Designing a minibinder for a putative 2',5' RNA ligase from Acaryochloris

The landmark of this site is a phenylalanine on one of the target's strands, offering an aromatic face on a surface rich in arginines. The target is a putative 2',5' RNA ligase family protein from Acaryochloris, and the binder is a 67-residue miniprotein. Every verdict on binding below, like every structure, comes from prediction rather than measurement.

Target sequence: MDRYFLALLPPEDIQEEVCCIQQKFAEQYQSCKALNSPPHITLQPPFDWPPDASTAHPPITALIQGLTAWAHSLQPWPVQLSGFNVFEPRVIYIHVQPTPALLALQTQLQHYCATVWDIRDTRLQSRSFIPHMTVAFRDLTRANFYASWPHFQDRPFEHHFIASCLTLLKHNGQRWETFSQAIFGA

Starting binder: MKITDIKVIQDGYHYTVFLKDEDGEIYVIKAIRDDEDEFLPWSDEDYTEEELEFLVQSFLAFADAQQ

Here is the predicted structure of the unmutated complex.
């Protein structure tokens, strides 16, 4: 099974700034797992897809074509990054403003994925979407969460960008890589 | 200790897990489900490392069985 997820990626200048923060967590707090993907806002969590040799399941190119057509009916959206927040005591992230448009995009994408492609998360029910851009998680210990968070709690971080495409990422066995991008319409 | 029942309360990304053993004793663990749908568990109780590991594995097995 191949693994994929769907996300919005910020422009490269913002990605570089976020990667610098993630690298500091790796160096100072031994929390390296955020570096296994480009900086992103997850819209559809990871799902499995059979390799193309399966005749019982659509090939990944069918999903890519479907996402391209689906995204074309949408428009680019402004995204606001503003400071830091947490899922206490294990995750530190950059706060993403939960605008009605972004929340609706995520809801529509998950509905599309579930109904057209049978991409479902049945593990203990769906959760309310809180858009975020993770800087430390998973290998962030509780001790290092409390050691690091006071330095970020009131730290300014302010960026705006236009989300122009939906990015499909694929796991290569070690990290997540951009696999395809579906451009939103004009 | 054998876990005979598990109840889960979800609040957004946070999970509170109540586990009951064969003697009716109640245990509580917490978790966050991250962007890769992995559970990041902990407890506010003074469980031993062995107890916490057992409770966490019992919860993970329960969560996998819900698919």
């Amino acid at each position: 099974m191949d693994r994929y997820f769907l996300a919005l990626l910020p422009p490269e200048d913002i990605q570089e700034e976020v990667c610098c923060i993630q690298q500091k967590f790796a160096e100072q707090y031994q929390s390296c797992k955020a570096l296994n993907s480009p900086p992103h806002i997850t819209l559809q969590p990871p799902f499995d897809w059979p390799p193309d040799a399966s005749t019982a399941h659509p090939p990944i190119t069918a999903l890519i074509q479907g996402l391209t057509a689906w995204a074309h009916s949408l428009q680019p959206w402004p995204v606001q990054l503003s400071g830091f927040n947490v899922f206490e005591p294990r995750v530190i992230y950059i706060h993403v403003q939960p605008t009605p448009a972004l929340l609706a995009l995520q809801t529509q994408l998950q509905h599309y994925c579930a109904t057209v492609w049978d991409i479902r998360d049945t593990r203990l029910q769906s959760r309310s979407f809180i858009p975020h851009m993770t800087v430390a998680f998973r290998d962030l210990t509780r001790a290092n969460f409390y050691a690091s968070w006071p330095h970020f709690q009131d730290r300014p971080f302010e960026h705006h960008f236009i989300a122009s495409c939906l990015t499909l990422l694929k796991h290569n066995g070690q990290r997540w890589e951009t696999f395809s991008q579906a451009i939103f319409g004009a | 200790m054998k876990i005979t029942d598990i109840k889960v309360i979800q609040d957004g990304y946070h999970y509170t897990v109540f586990l009951k053993d064969e003697d009716g004793e109640i245990y509580v663990i917490k978790a966050i489900r991250d962007d890769e749908d992995e559970f990041l568990p902990w407890s506010d109780e003074d469980y031993t490392e062995e107890e916490l590991e057992f409770l966490v594995q019992s919860f993970l097995a329960f969560a996998d069985a819900q698919q």

The phenylalanine is target F87, initially met by binder Y13, H14 and I32. Binder strand 4 runs past target R90 and R138, and the binder's helix rests against target L124. Each mutant is made from, and compared with, the working design, meaning the best so far.

1. L40Y and F59M are made together. Binder L40, on strand 4, lies against target R90 and R138, while F59, in the helix, touches target L124. The mutant ranks far lower. It has no reliable placement on the target, so there are no new contacts to read, and this pair alone cannot show which change is responsible.

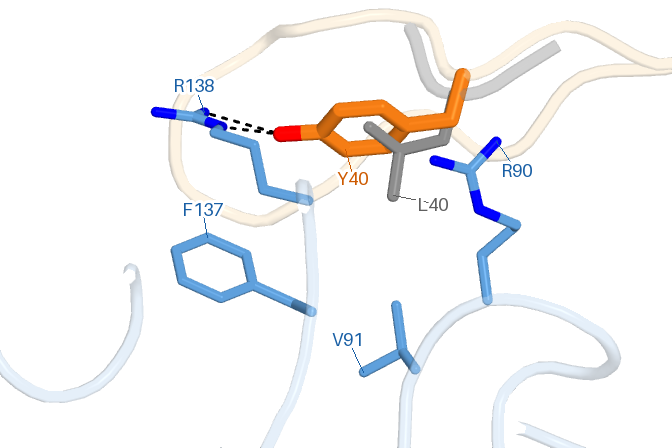
L40Y near target R90, V91, F137 and R138, with the old side chain gray, the new one orange and target residues blue. Here and below, any dashes link polar atoms that lie close in one sampled model; the text counts only contacts that most of the models share.

2. L40E puts an acid in place of the same leucine beside target R90 and R138. The modelled interaction gets weaker. The glutamate forms salt bridges with both arginines, but packing against R90 is lost, as is a hydrogen bond from the binder's R33 backbone to target R127. Charge pairing apparently does not make up for the leucine's nonpolar fit.

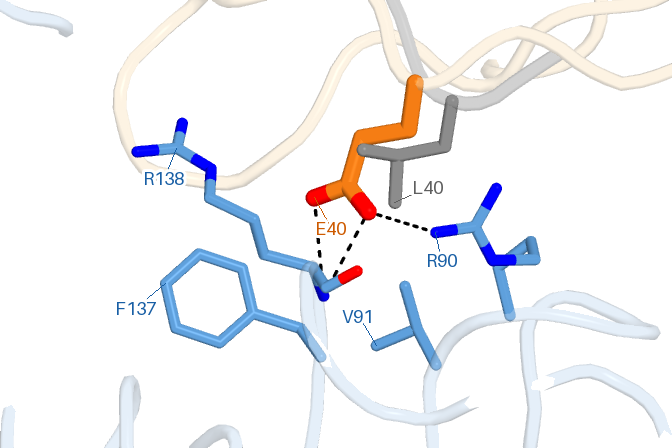
L40E with target R90, V91, F137 and R138.

3. D37G removes a strand 4 side chain that touches target P45, pairs with R127 and sits close to the acidic D121. This change is expected to enhance affinity, and it is carried forward. The glycine only grazes target R123. Relief of repulsion from D121 may explain the gain, as may extra backbone freedom beside the binder's turn.

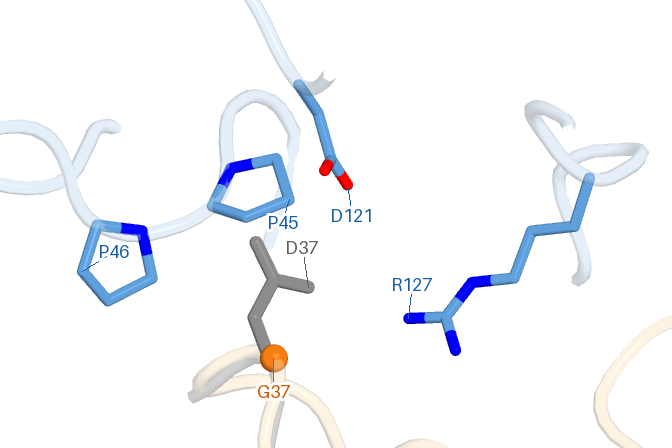
D37G with target P45, P46, D121 and R127.

4. L40Y now comes alone, again replacing the leucine that meets target R90 and R138. It underperforms badly in silico. The tyrosine contacts and hydrogen bonds to R138, but R90 loses both its packing partner and its hydrogen bond to the binder's P41 backbone. As with glutamate, disturbing the fit around R90 looks costly, and this change could account for the result in mutant 1.

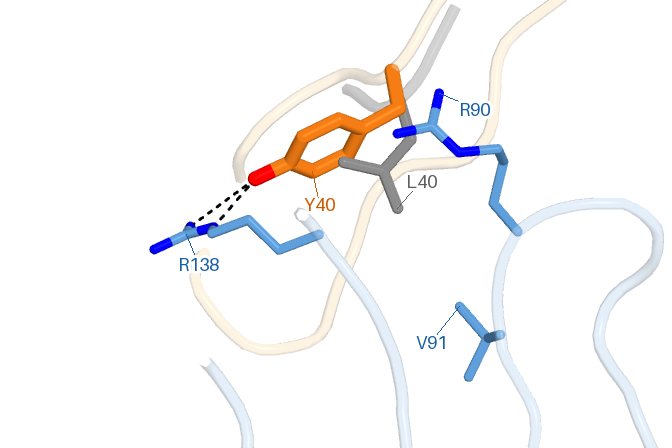
L40Y beside target R90, V91 and R138.

5. I32K changes a strand 3 isoleucine that rests on target F87 and R90. The mutant is far inferior by the score, and its binding arrangement cannot be modelled with confidence. Presumably lysine is a poor substitute for a branched hydrocarbon against the ring, and its positive charge may also be repelled by R90.

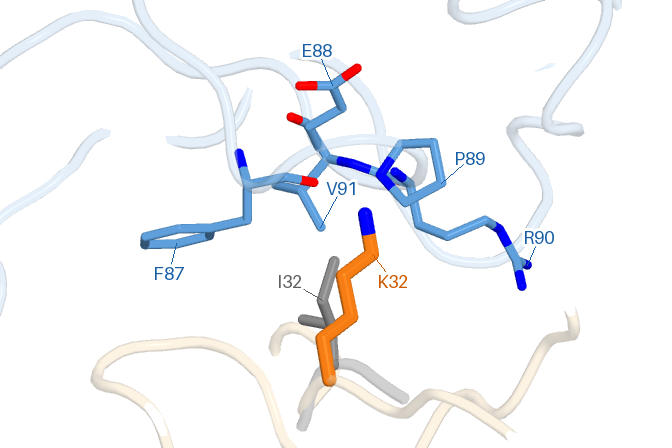
I32K, overlaid on the earlier design's pose, with target F87, E88, P89, R90 and V91.

6. K7E reverses a charge on binder strand 1, where the lysine has no lasting contact with the target. The ranking is essentially unchanged, and the working design keeps K7. The glutamate finds no steady partner either, which suggests that complementing the target's arginines means little from this distance.

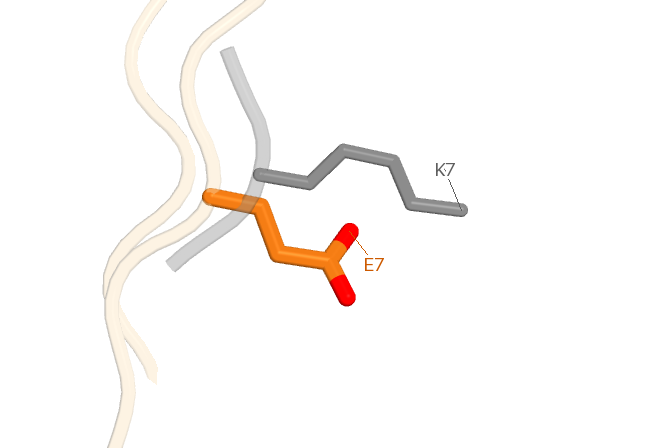
K7E on the binder, with no target residue near enough to draw.

7. I32A trims the isoleucine lying against target F87 and R90 to a methyl group. This is expected to reduce affinity sharply, and no dependable complex emerges. Because alanine adds no charge, the simplest reading of both changes at this position is that it needs enough nonpolar bulk to reach F87.

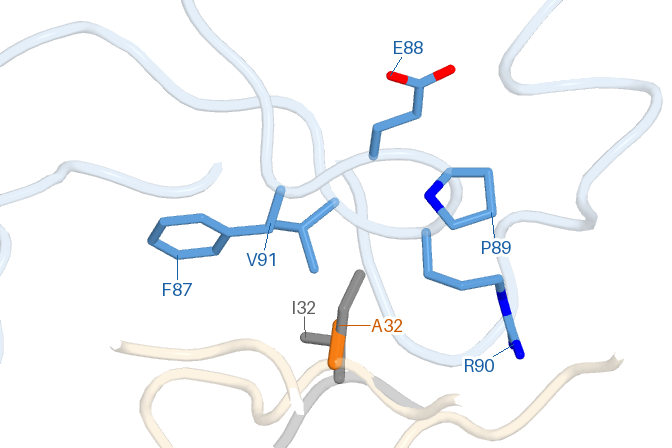
I32A with target F87, E88, P89, R90 and V91.

8. Y13M replaces a loop tyrosine that nestles among target F87, R127, I130 and H132 and hydrogen bonds to the I130 backbone. The mutant ranks lower. Methionine retains only the F87 contact. Binder Q10 also stops packing against target Q125, and the binder's R33 backbone loses its bond to target R127. The broad ring and its hydroxyl probably span this patch better than a flexible thioether can.

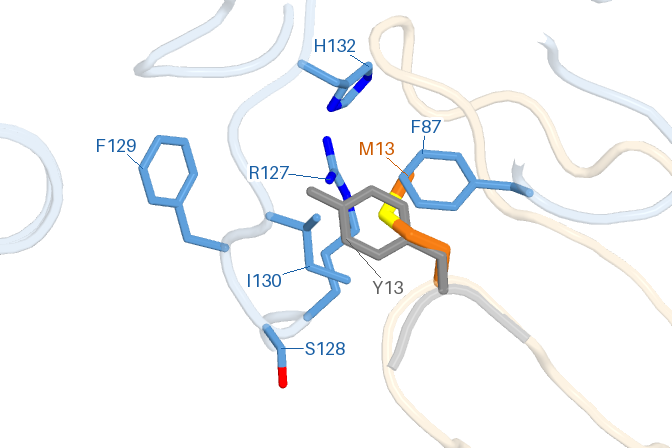
Y13M with target F87, R127, I130 and H132 among the surrounding residues.

9. E36K reverses a charge in the turn between binder strands 3 and 4. The glutamate touches target P46, forms a salt bridge with R138 and hydrogen bonds to W176. The mutant outperforms the working design in silico and replaces it. The lysine contacts target F5 and P46 and hydrogen bonds to H40 and T42. These partners seem to outweigh the old ones, even though binder I32 loses contact with target R90 and binder D35 loses its bond to target H132.

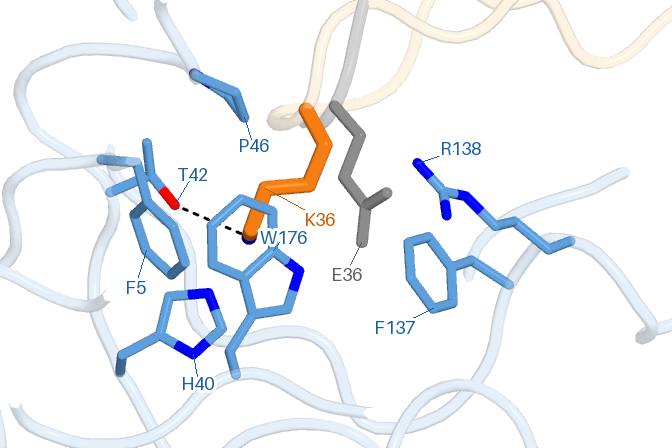
E36K with target F5, H40, T42, P46, F137, R138 and W176.

10. W42V exchanges the strand 4 tryptophan that lies across target P89, R90 and R142 for a small branched residue. The modelled interaction gets much weaker, leaving the binder without a well-defined position. An indole gives proline rings and arginine side chains a wide, flat surface to lean on, which valine probably cannot supply.

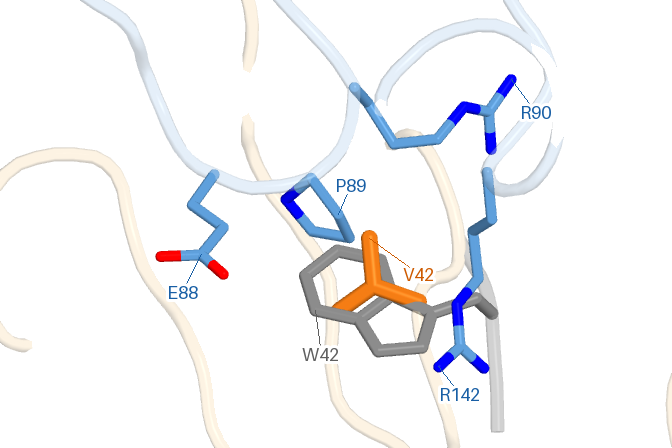
W42V with target E88, P89, R90 and R142.

11. R33Q neutralizes a strand 3 arginine that pairs with target D121 and hydrogen bonds to the backbone of target R123. The mutant is about level by the score and is not kept. The glutamine touches target Q125 and hydrogen bonds to R127, while binder Y15 gains a bond to the target's L124 backbone, among other nearby shifts. Gains and losses appear to cancel.

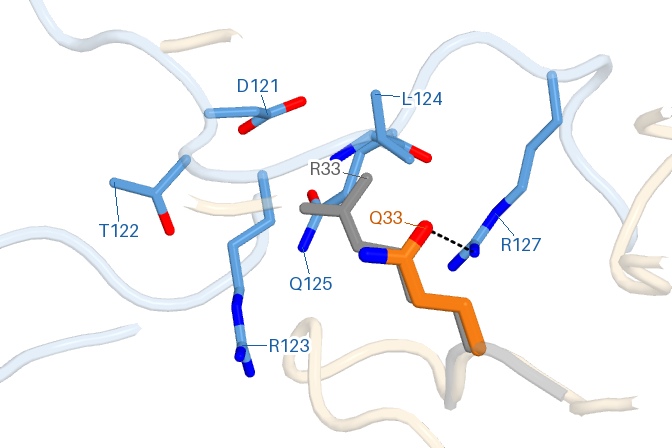
R33Q with target D121, T122, R123, L124, Q125 and R127.

12. E38Y replaces a strand 4 glutamate that, in the working design, both touches target R138 and forms a salt bridge with it. The change is expected to reduce affinity. Tyrosine still lies against R138 but cannot pair with its charge, which is a plausible cause. Binder Q10 also loses a hydrogen bond to the backbone of target Q125.

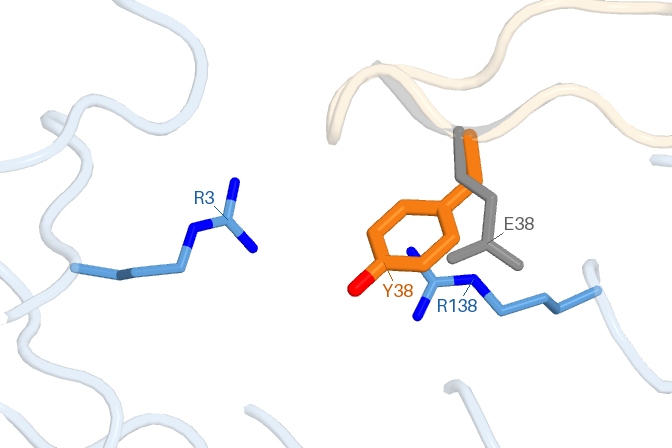
E38Y with target R3 and R138.

13. Q10I and I32V come together. Binder Q10, on strand 1, touches target Q125 and bonds to its backbone, while I32 sits on target F87. The mutant is superior by the score, and both changes are carried forward. I10 contacts target L124 and S126, and V32 keeps F87. Binder G12 and Y15 gain hydrogen bonds to S126 and L124 respectively, while contacts with target R127 fall away. A closer fit along this target loop may be the benefit, but neither change is tested alone.

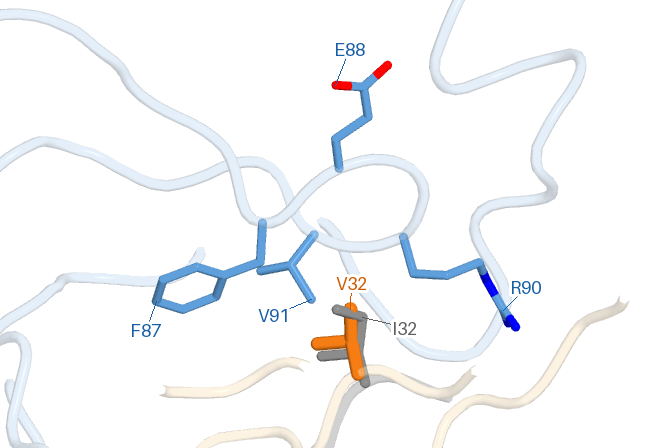
I32V with target F87, E88, R90 and V91.

14. D35Y enlarges a turn residue that now hydrogen bonds to target H40 and T42. The mutant ranks far lower. The tyrosine touches target H40, T42 and F137 and bonds to S37, but the aspartate's hydrogen bonds are gone. Neighbouring binder K36 also loses its F5 contact and its bond to H40, so the ring probably crowds a closely fitted polar turn.

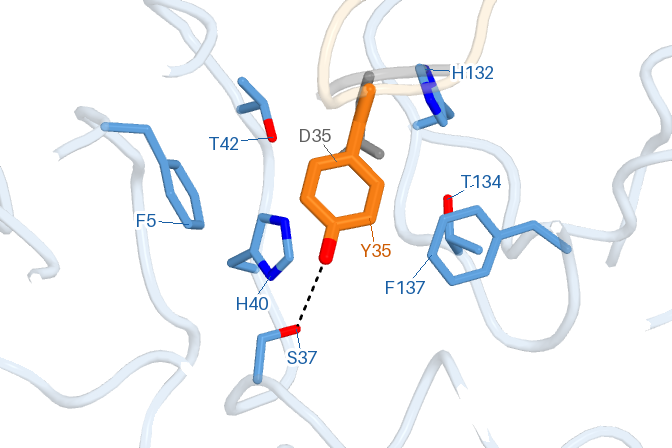
D35Y with target F5, S37, H40, T42, H132, T134 and F137.

15. I10T and R33N are combined. Binder I10 lies against target L124 and S126, and R33 engages target D121 and the R123 backbone. The pair underperforms heavily in silico. T10 makes no stable contact, N33 bonds to target Q125 instead, and binder Y13 slips away from target F129 and H132. Since R33Q is tolerated, losing the isoleucine is a reasonable suspect, but asparagine is shorter and the background differs, so the blame stays unresolved.

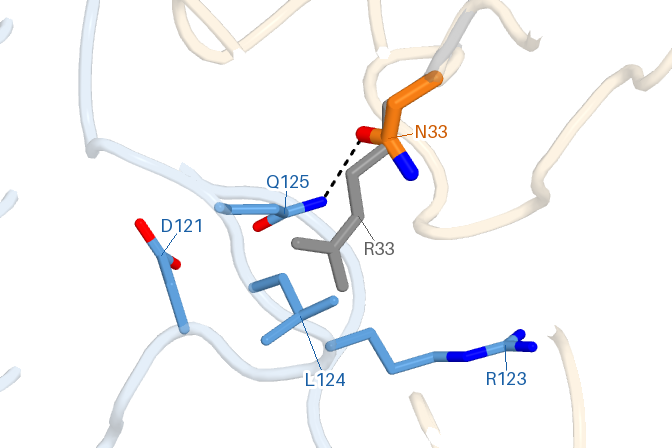
R33N with target D121, R123, L124 and Q125.

The best design overall is mutant 13, which carries Q10I, I32V, E36K and D37G and ranks far higher than the start.

Final binder: MKITDIKVIIDGYHYTVFLKDEDGEIYVIKAVRDDKGEFLPWSDEDYTEEELEFLVQSFLAFADAQQ

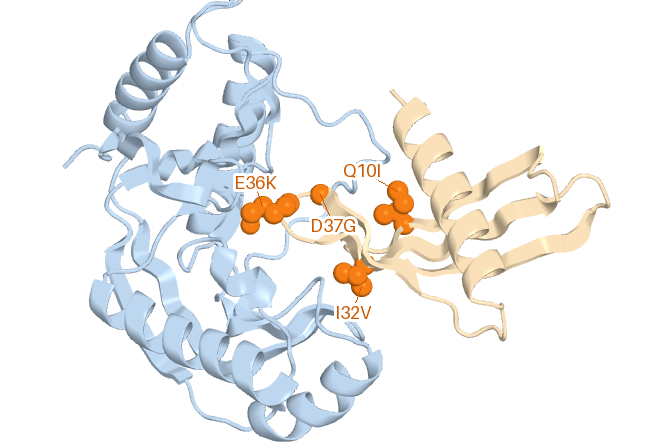
The final complex, with the target pale blue, the binder pale orange and side chains that differ from the start as orange spheres.

For all this target's arginines, the predictions favor a binder anchored by well-fitted nonpolar and aromatic side chains. Target F87 is best met by tyrosine at binder position 13 and valine or isoleucine at 32. Around target R90, the preference is for leucine at 40 and tryptophan at 42. Target L124 is surrounded by binder Y15, the helix and an isoleucine at 10, whose separate contribution remains untested.

In and around the binder's turn, the predictions favor a small hydrogen-bonding aspartate at 35, a lysine at 36 reaching toward target F5 and H40, glycine at 37, and glutamate at 38 beside target R138. Position 33 accepts arginine or glutamine. They argue against alanine or lysine at 32, giving up the rings at 13 or 42, and tyrosine at 35, 38 or 40. They also discourage trading the leucine at 40 for an acid simply because arginines are nearby.